# Mutating an antibody Fv against IscX

Target, the Fe-S cluster assembly protein IscX from Anaerolineae: MSHQPDCEPLTWEGTHALALALHEAHPQVNLDEVSLEQLRQWVLALPCFVDDPALAHEGLLMAVLREWLEIVLEEAVSR

Starting Fv: VH: QVQLVQSGGGLVKPGGSLRLSCAASGFTKGSRWQSWIRQAPGKGLEWVSDILIGGWLTEYADFVKGRLTISRDNVKNSMYLHMNSLRVEDTAVYYCARFDVELDVWGQGTLVTVSA VL: EIVMTQSPGTLSLSPGETATLSCRASQMVSEYGLAWYQQRRGQAPRLLIYGASRRDTDTPDRFRGSGSGTDFILTISRLEPEDFAVYYCQYRRRGIGTFGQGTKLEIK

Computed backbone of the complex, before any changes:
Amino acid sequence: MSHQPDCEPLTWEGTHALALALHEAHPQVNLDEVSLEQLRQWVLALPCFVDDPALAHEGLLMAVLREWLEIVLEEAVSR
Amino acid sequence: QVQLVQSGGGLVKPGGSLRLSCAASGFTKGSRWQSWIRQAPGKGLEWVSDILIGGWLTEYADFVKGRLTISRDNVKNSMYLHMNSLRVEDTAVYYCARFDVELDVWGQGTLVTVSA
Amino acid sequence: EIVMTQSPGTLSLSPGETATLSCRASQMVSEYGLAWYQQRRGQAPRLLIYGASRRDTDTPDRFRGSGSGTDFILTISRLEPEDFAVYYCQYRRRGIGTFGQGTKLEIK
Repeated sequence: MSHQPDCEPLTWEGTHALALALHEAHPQVNLDEVSLEQLRQWVLALPCFVDDPALAHEGLLMAVLREWLEIVLEEAVSR
Repeated sequence: QVQLVQSGGGLVKPGGSLRLSCAASGFTKGSRWQSWIRQAPGKGLEWVSDILIGGWLTEYADFVKGRLTISRDNVKNSMYLHMNSLRVEDTAVYYCARFDVELDVWGQGTLVTVSA
Repeated sequence: EIVMTQSPGTLSLSPGETATLSCRASQMVSEYGLAWYQQRRGQAPRLLIYGASRRDTDTPDRFRGSGSGTDFILTISRLEPEDFAVYYCQYRRRGIGTFGQGTKLEIK
């Protein structure tokens, strides 16, 4: 039987899943200090990221940041 | 202590333009988003726009789309509301504010009057 | 579009009493985005409650927020003179920042 990967494959279209992975990898980040280029590099460094790096346009990166902010805010409220 | 100092209001005719400014004095670590919120004379609060994440994300109320634009200058630690095609119903006190989850700081308010 | 409707429009009470202010969303909303603000006459608003039930740093414990879904309540126990002000609820999440129309809490 096939071996399941340790994590779900991550693609640019899965913005919420990317944001969750980024938050797990960078739990202490100050989002006010994150540039889009730094975000792009962090996505490309995610172990389960399997999409084409050349497809990372500004709109996709902004969507990922929006999802990440929502996660950070919800977590802060839940504490 | 952080303070938000507003400027740029005044009287304009319908169809006119203004730029509102909101300058922060002091250091503001931890602010998650910044907002413009307005209040017409004798009326309630109305959200206008947010800017988040060092200026990368902007959000607008439906009534504002296409006429008002929020921006931020991180070097000057300032936020702006660029107002175009102004209408009489845009007459209000405009507040800038900075928020974290449990923290808020507000400017003093700037009156914009749109009148023929 | 989400509409936030507050009731009553005006509430007349005396110091020492308990105020109950209602905020209703036109559709189900995440309580994480629900906030309450106080605005005293001639002042900028200030945040009281976030996440529907969490008090802001400077908010006295006599202010209590509750509710979920479409119905949210702000309760102010043991009213003090400085509590007589206008109160707004706001839903803020995912590009939405809608305020209710306000409840004026006035001294009887």

Binder residues carry H: or L: for the heavy or light chain, and target residues have no prefix. Numbering is sequential along each chain. Every structure and outcome here is computed, and no binding has been measured.

The site is mostly helical, running from Met62 to the C-terminus, with a neighbouring loop around Asp32. The heavy chain covers hydrophobic Leu65, Leu69, Leu73 and Ala76, and pairs H:Glu59 with Arg66. The light chain meets acidic Glu67, Glu70 and Glu74, along with Val77 and the terminal backbone. Each mutant is made from, and compared with, the best design so far, called the incumbent.

## The helical face and the C-terminus

H:G54R + H:L57F + L:G51Y is predicted to be strongly deleterious. In the starting design, H:Gly54 grazes Asp32, L:Gly51 grazes Val77, and H:Leu57 rests against Met62 and Arg66. All three grow, so crowding is plausible, but the mutant cannot be placed reliably enough to tell.

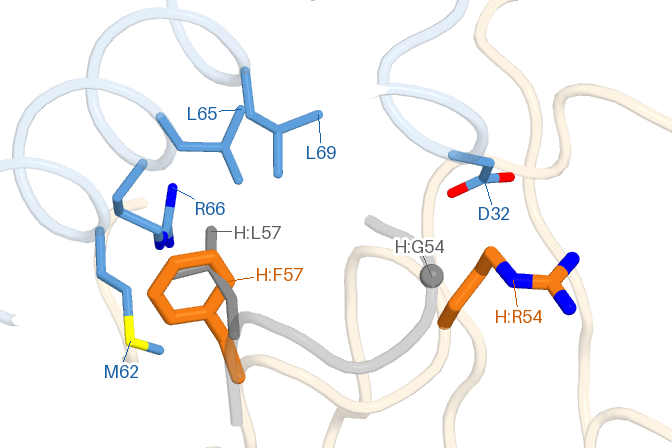
H:L57F and H:G54R near Asp32, Met62 and Arg66, with old side chains gray, new ones orange and target residues blue. The close-ups each come from a single predicted structure, whose polar contacts are dashed; the text counts only contacts that most of the models share.

H:S31L + H:L57A + L:R94K is predicted to be deleterious. H:Ser31 only brushes Asp32, whereas H:Leu57 covers part of the helix and L:Arg94 forms a salt bridge with Glu67. The new contacts are uncertain, though alanine would offer Met62 and Arg66 less surface.

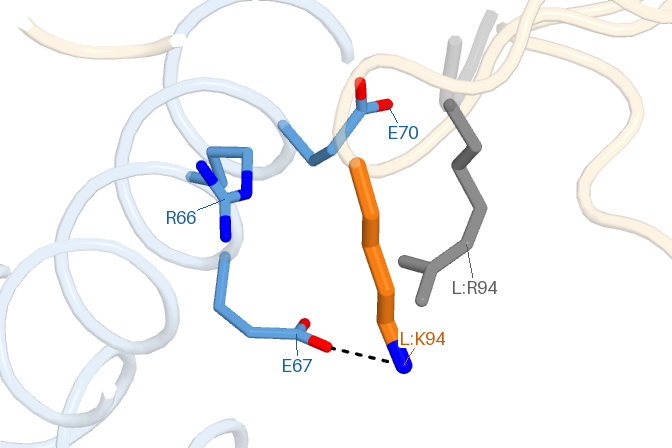
L:R94K beside Arg66, Glu67 and Glu70.

L:R54K + L:R94K is predicted to be beneficial and becomes the incumbent. L:Arg54 hydrogen-bonds to the backbone of Val77, Ser78 and Arg79; lysine keeps the Val77 and Arg79 bonds and lies against Val77. Its amine suits the exposed carbonyls at a helix end. L:Lys94 keeps the backbone hydrogen bond to Glu70 but gives up the Glu67 bridge. Elsewhere, L:Tyr32 gains a hydrogen bond to Glu70 and H:Arg32 leaves Leu73. The new contacts may outweigh those lost, but neither mutation can be credited alone.

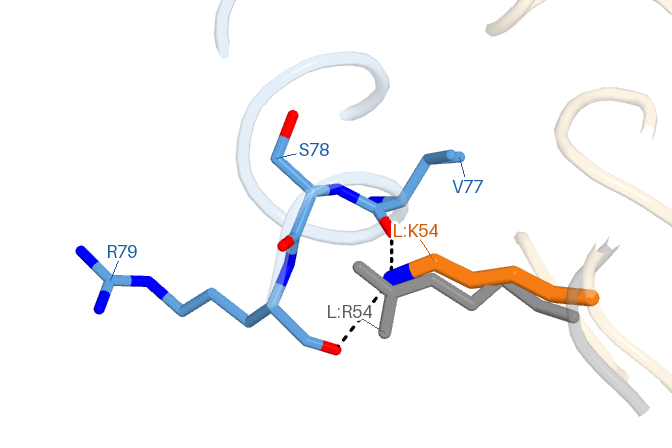
L:R54K beside Val77, Ser78 and Arg79.

## Around Arg66 and Glu70

H:I53V + L:G51I + L:R93N is predicted to be strongly deleterious. In the incumbent, H:Ile53 touches Asp32, L:Gly51 borders Val77, and L:Arg93 forms a salt bridge with Glu70. No dependable arrangement emerges, leaving lost charge pairing or added bulk near Val77 as possible causes.

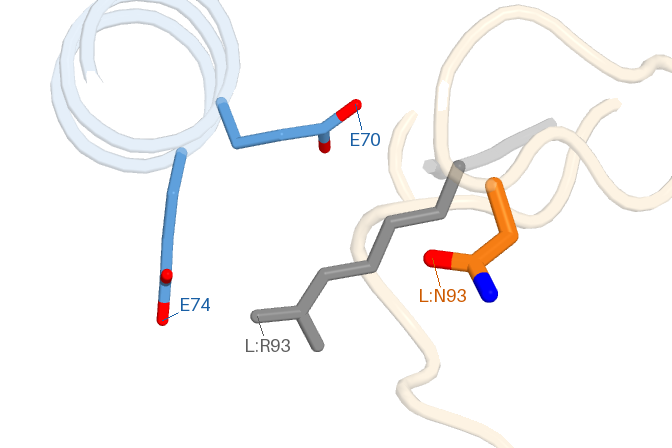
L:R93N overlaid on the incumbent's pose, with Glu70 and Glu74.

H:E59F + L:Y32R + L:R93Y is also predicted to be strongly deleterious. Aromatic rings replace the charged partners of Arg66 and Glu70, while arginine replaces a tyrosine that spans Leu73, Glu74 and Val77. Any of these losses could explain why the model cannot settle on a complex.

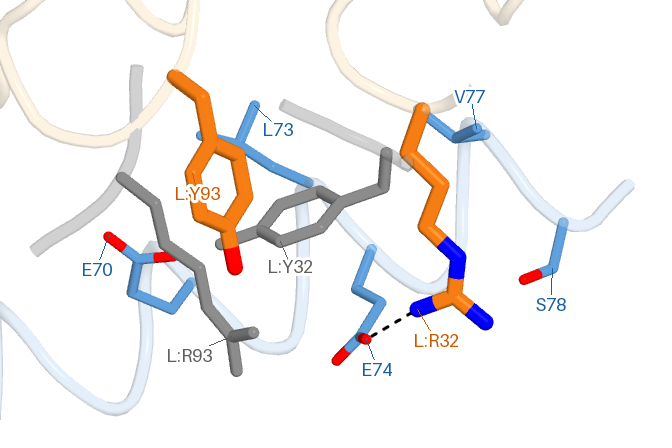
L:Y32R and L:R93Y facing Glu70, Leu73, Glu74 and Val77.

For H:S31K + H:E59W + L:K94R, the predicted effect is strongly deleterious, and the docking is unresolved. H:Ser31 is peripheral, near Asp32, and arginine at L:94, beside Glu70, is accommodated in the starting design. Suspicion therefore falls on tryptophan, which cannot keep the Arg66 salt bridge.

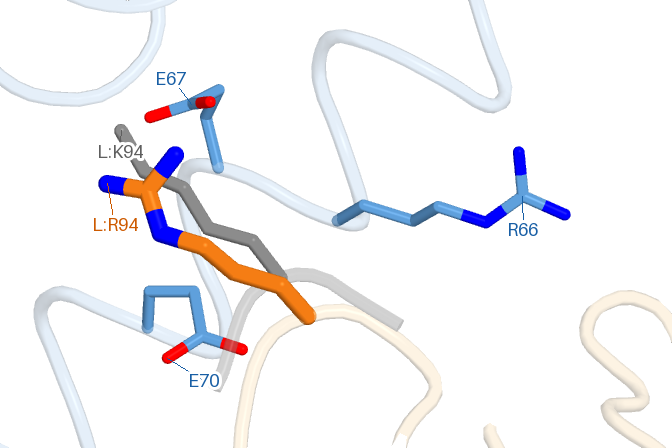
L:K94R with Arg66, Glu67 and Glu70.

H:G54D + H:L57N + L:Y32T is predicted to be strongly deleterious. Without a trustworthy geometry, the reasons are conjecture: aspartate may repel Asp32, asparagine is a polar neighbour for Met62, and threonine is probably too short to reach both Glu70 and Val77.

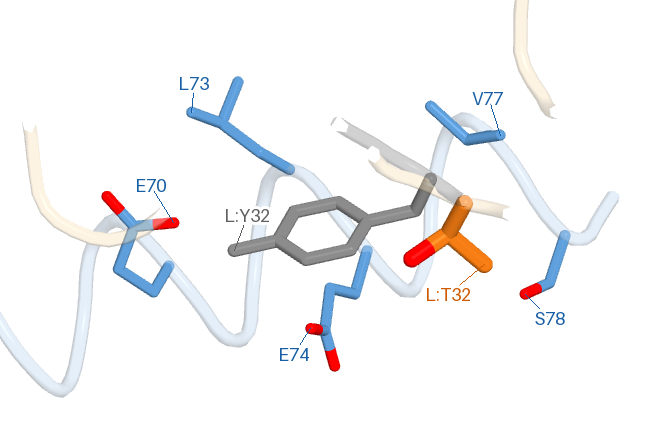
L:Y32T opposite Glu70, Leu73, Glu74 and Val77.

## The Asp32 loop and the adjoining helix

H:W56Y + H:E59Y + L:K94F is predicted to be deleterious. The smaller H:Tyr56 keeps Ser35 but loses Leu36, and H:Tyr59 touches Arg66 without balancing its charge. L:Phe94 shifts its backbone hydrogen bond from Glu70 to Arg66 and leans on Leu69. Meanwhile, H:Leu52 leaves Leu69, H:Leu57 leaves Arg66, and L:Arg93 comes close to Arg66, suggesting repulsion where there had been charge pairing.

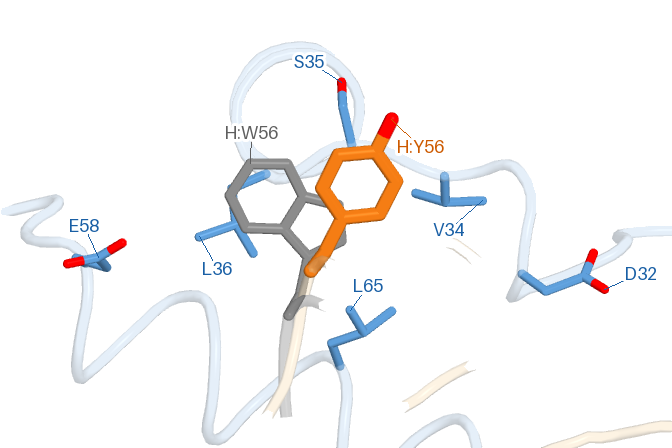
H:W56Y near Asp32, Val34, Ser35 and Leu36.

The mutant H:K29H + L:Y32D + L:Y50V is predicted to be deleterious. Histidine drops the salt bridge from H:Lys29 to Glu33, and L:Val50 no longer reaches Val77. L:Asp32 trades tyrosine's broad coverage for a probably repulsive contact with Glu74. H:Arg32 regains Leu73, but H:Trp56 loses Ser35 and L:Lys54 loses its Val77 hydrogen bond.

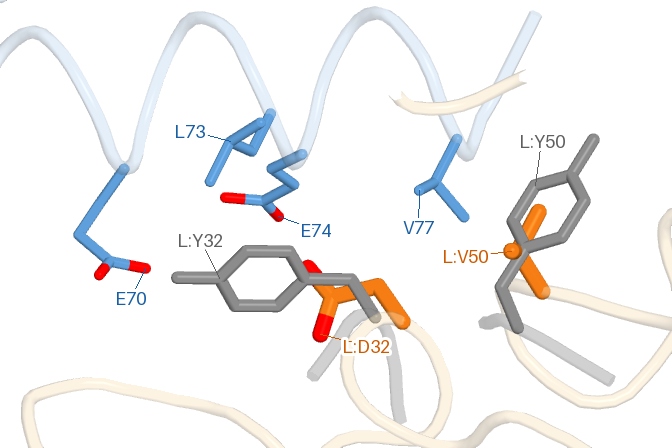
L:Y32D and L:Y50V with Glu70, Leu73, Glu74 and Val77.

H:S31G + H:E59R + H:D100T is predicted to be strongly deleterious, with no credible placement on the target. H:Ser31 hardly engages Asp32, and H:Asp100 has no consistent target partner. Charge reversal opposite Arg66 is the simplest explanation, although the other mutations could alter loop shape.

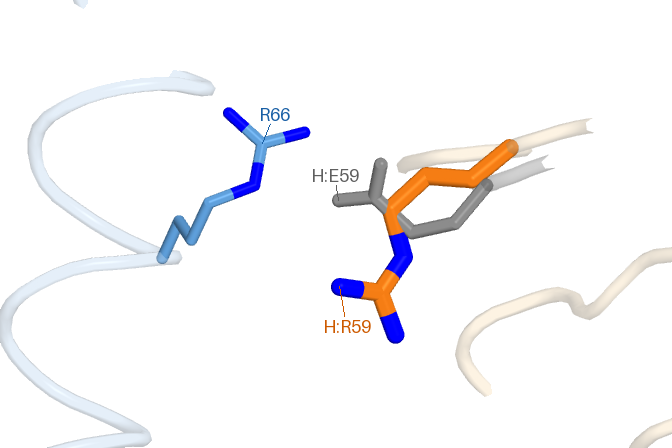
H:E59R overlaid on the incumbent's pose, opposite Arg66.

## CDR-H2 beside Met62 and Leu69

H:L57Y + L:R93H is predicted to be strongly deleterious. A larger ring replaces the leucine against Met62 and Arg66, and a mostly neutral histidine replaces the arginine paired with Glu70. The complex is too uncertain to show what either new residue does.

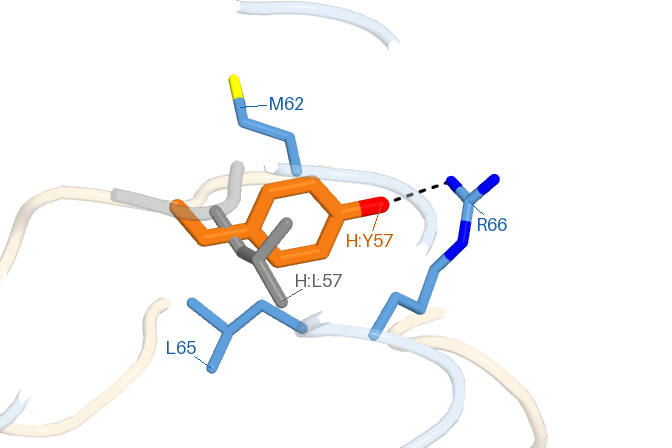
H:L57Y beside Met62, Leu65 and Arg66.

With H:I53K + H:L57Y, the predicted effect is deleterious. H:Lys53 touches Asp32 as isoleucine does, without forming a salt bridge. H:Tyr57 retains Met62 and Arg66 and adds a hydrogen bond to the latter, while H:Trp33 gains Leu69. These contacts do not explain the decline.

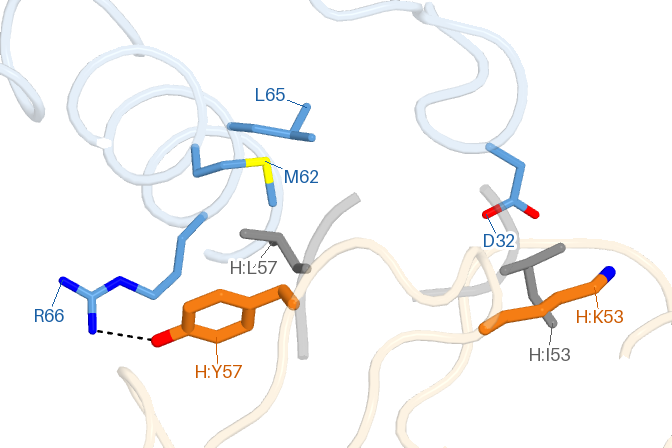
H:L57Y and H:I53K with Asp32, Met62, Leu65 and Arg66.

H:L52I + H:L57Y is likewise predicted to be deleterious. H:Ile52 preserves the Leu69 contact, and H:Trp56 gains Leu65. H:Tyr57 again hydrogen-bonds to Arg66, this time losing Met62. Its recurrence in poorer mutants suggests that tyrosine fits badly here despite the extra bond.

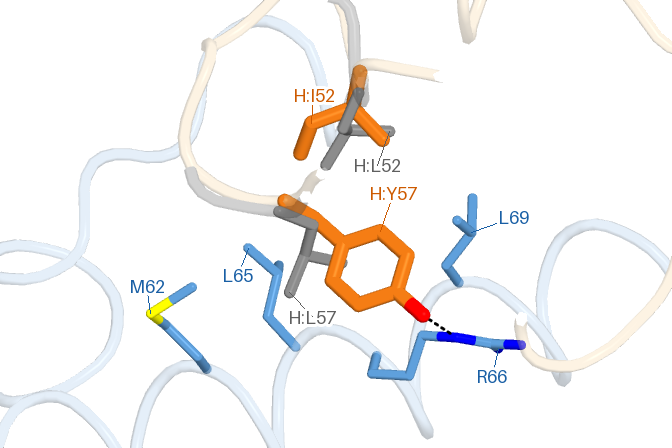
H:L57Y and H:L52I with Met62, Leu65, Arg66 and Leu69.

## The helix from Arg66 to Val77

H:G54V + H:L57E + L:Y32T is predicted to be strongly deleterious. Valine adds bulk near Asp32, glutamate puts charge beside Met62, and threonine removes the ring lying across Leu73 and Val77. Each could contribute, but the mutant's orientation remains undetermined.

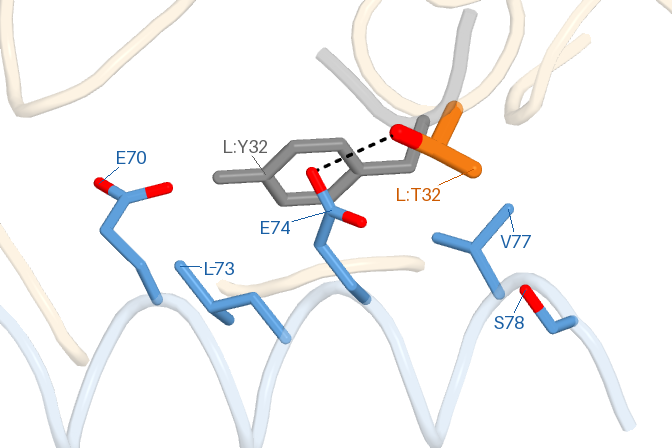
L:Y32T near Glu70, Leu73, Glu74 and Val77.

L:Y32E + L:Y50F is predicted to be deleterious. L:Glu32 still touches Glu74 and Val77, but loses Leu73 and the Glu70 hydrogen bond. Like aspartate, it probably suffers from the negative charge on Glu74. L:Phe50 loses steady contact with Val77 despite keeping a ring.

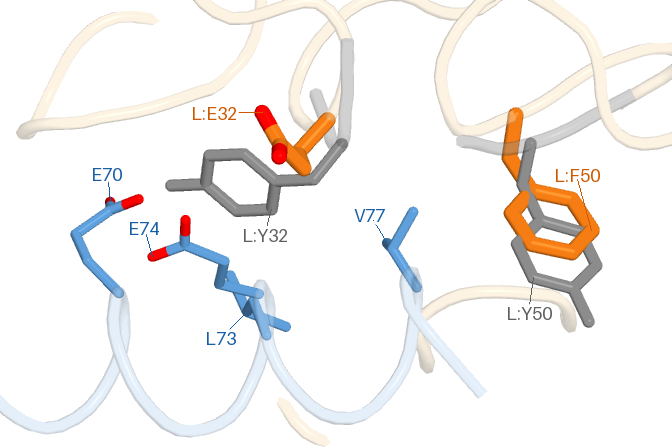
L:Y32E and L:Y50F facing Glu70, Leu73, Glu74 and Val77.

For H:L57V + H:V101P + L:Y50W, the predicted effect is deleterious. The shorter H:Val57 keeps Arg66 but loses Met62, and H:Pro101 merely skims Ala76, where valine covers Ala76 and Val77. L:Trp50 now reaches that pair, H:Trp56 gains Leu65, and the H:Ser31 backbone bonds to Asp32, apparently without making up for the losses.

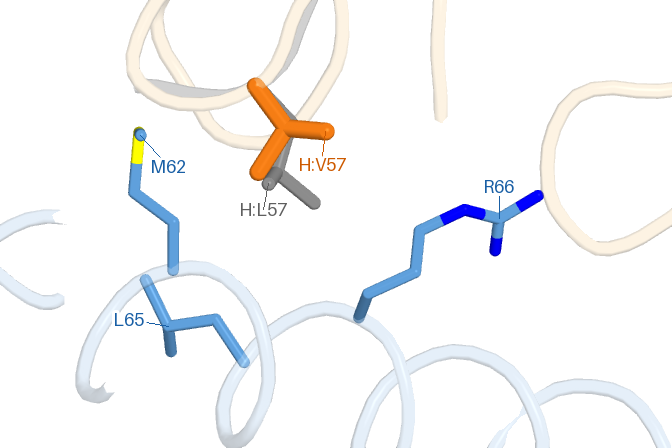
H:L57V beside Met62, Leu65 and Arg66.

H:L52I + H:I53K + L:R93H is predicted to be strongly beneficial and becomes the incumbent. H:Ile52 stays on Leu69, H:Lys53 only grazes Asp32, and L:His93 replaces the Glu70 salt bridge with a hydrogen bond. Around them, H:Arg32 gains Leu73, H:Trp33 gains Leu69, and H:Leu57 releases Met62. H:Trp56 leaves Ser35 and Leu36 and bonds to the Leu31 backbone. Better seating on the hydrophobic face may explain the gain, though no mutation is isolated. Each of the three appears in a poorer mutant with H:L57Y, which adds to the suspicion of that tyrosine.

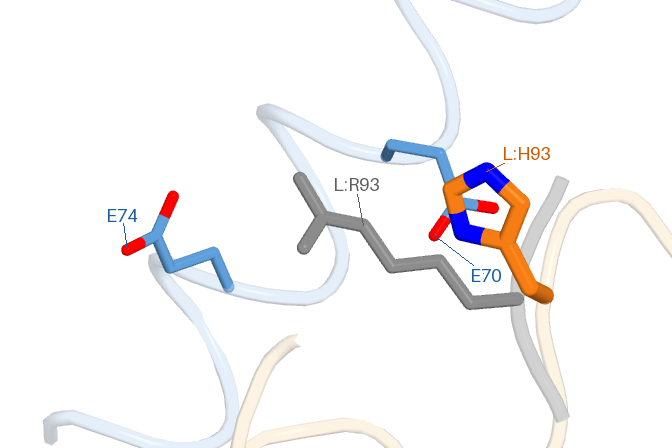
L:R93H with Glu70 and Glu74.

## The whole interface

The best design carries H:L52I + H:I53K + L:R54K + L:R93H + L:R94K. It is predicted to be far better than the start, with moderate confidence in its modelled interface.

Final Fv: VH: QVQLVQSGGGLVKPGGSLRLSCAASGFTKGSRWQSWIRQAPGKGLEWVSDIIKGGWLTEYADFVKGRLTISRDNVKNSMYLHMNSLRVEDTAVYYCARFDVELDVWGQGTLVTVSA VL: EIVMTQSPGTLSLSPGETATLSCRASQMVSEYGLAWYQQRRGQAPRLLIYGASKRDTDTPDRFRGSGSGTDFILTISRLEPEDFAVYYCQYRHKGIGTFGQGTKLEIK

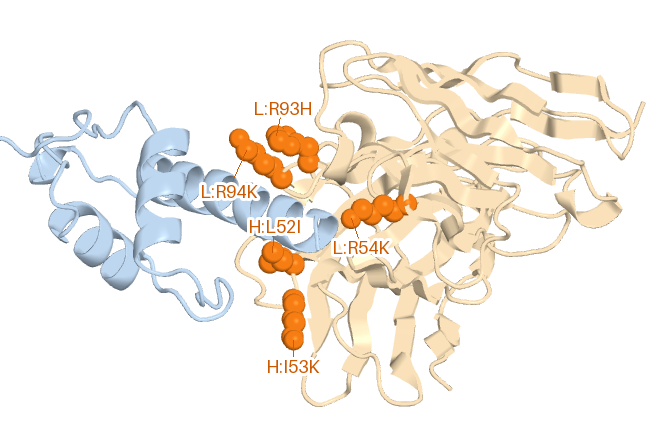
The final complex, with the target pale blue, the binder pale orange and side chains that differ from the start as orange spheres.

Because the mutations come in groups, preferences at single positions are inferences. On the hydrophobic face, the predictions favor broad packing: H:Trp56 against Leu31, Met62, Leu65 and Leu69, with H:Arg32, H:Trp33 and aliphatic H:Ile52 also on Leu69, and H:Val101 on Ala76 and Val77. Arg66 appears best served by an acid at H:59 and leucine at H:57.

Along the acidic stretch, they favor tyrosine at L:32, combining a ring with a hydrogen bond to Glu70. L:His93 and the L:Lys94 backbone bond to the same glutamate, and in the final model that lysine also pairs with Glu67. At the helix end, L:Lys54 supplies a donor to the Val77 backbone.

The predictions argue against acids at L:32, aromatic or positive residues at H:59, and the replacements tried for H:Leu57, H:Gly54, L:Tyr50 and L:Gly51. Overall, they favor a binder that covers the helix's leucines, balances the charge of Arg66 and surrounds Glu70 with hydrogen-bond donors.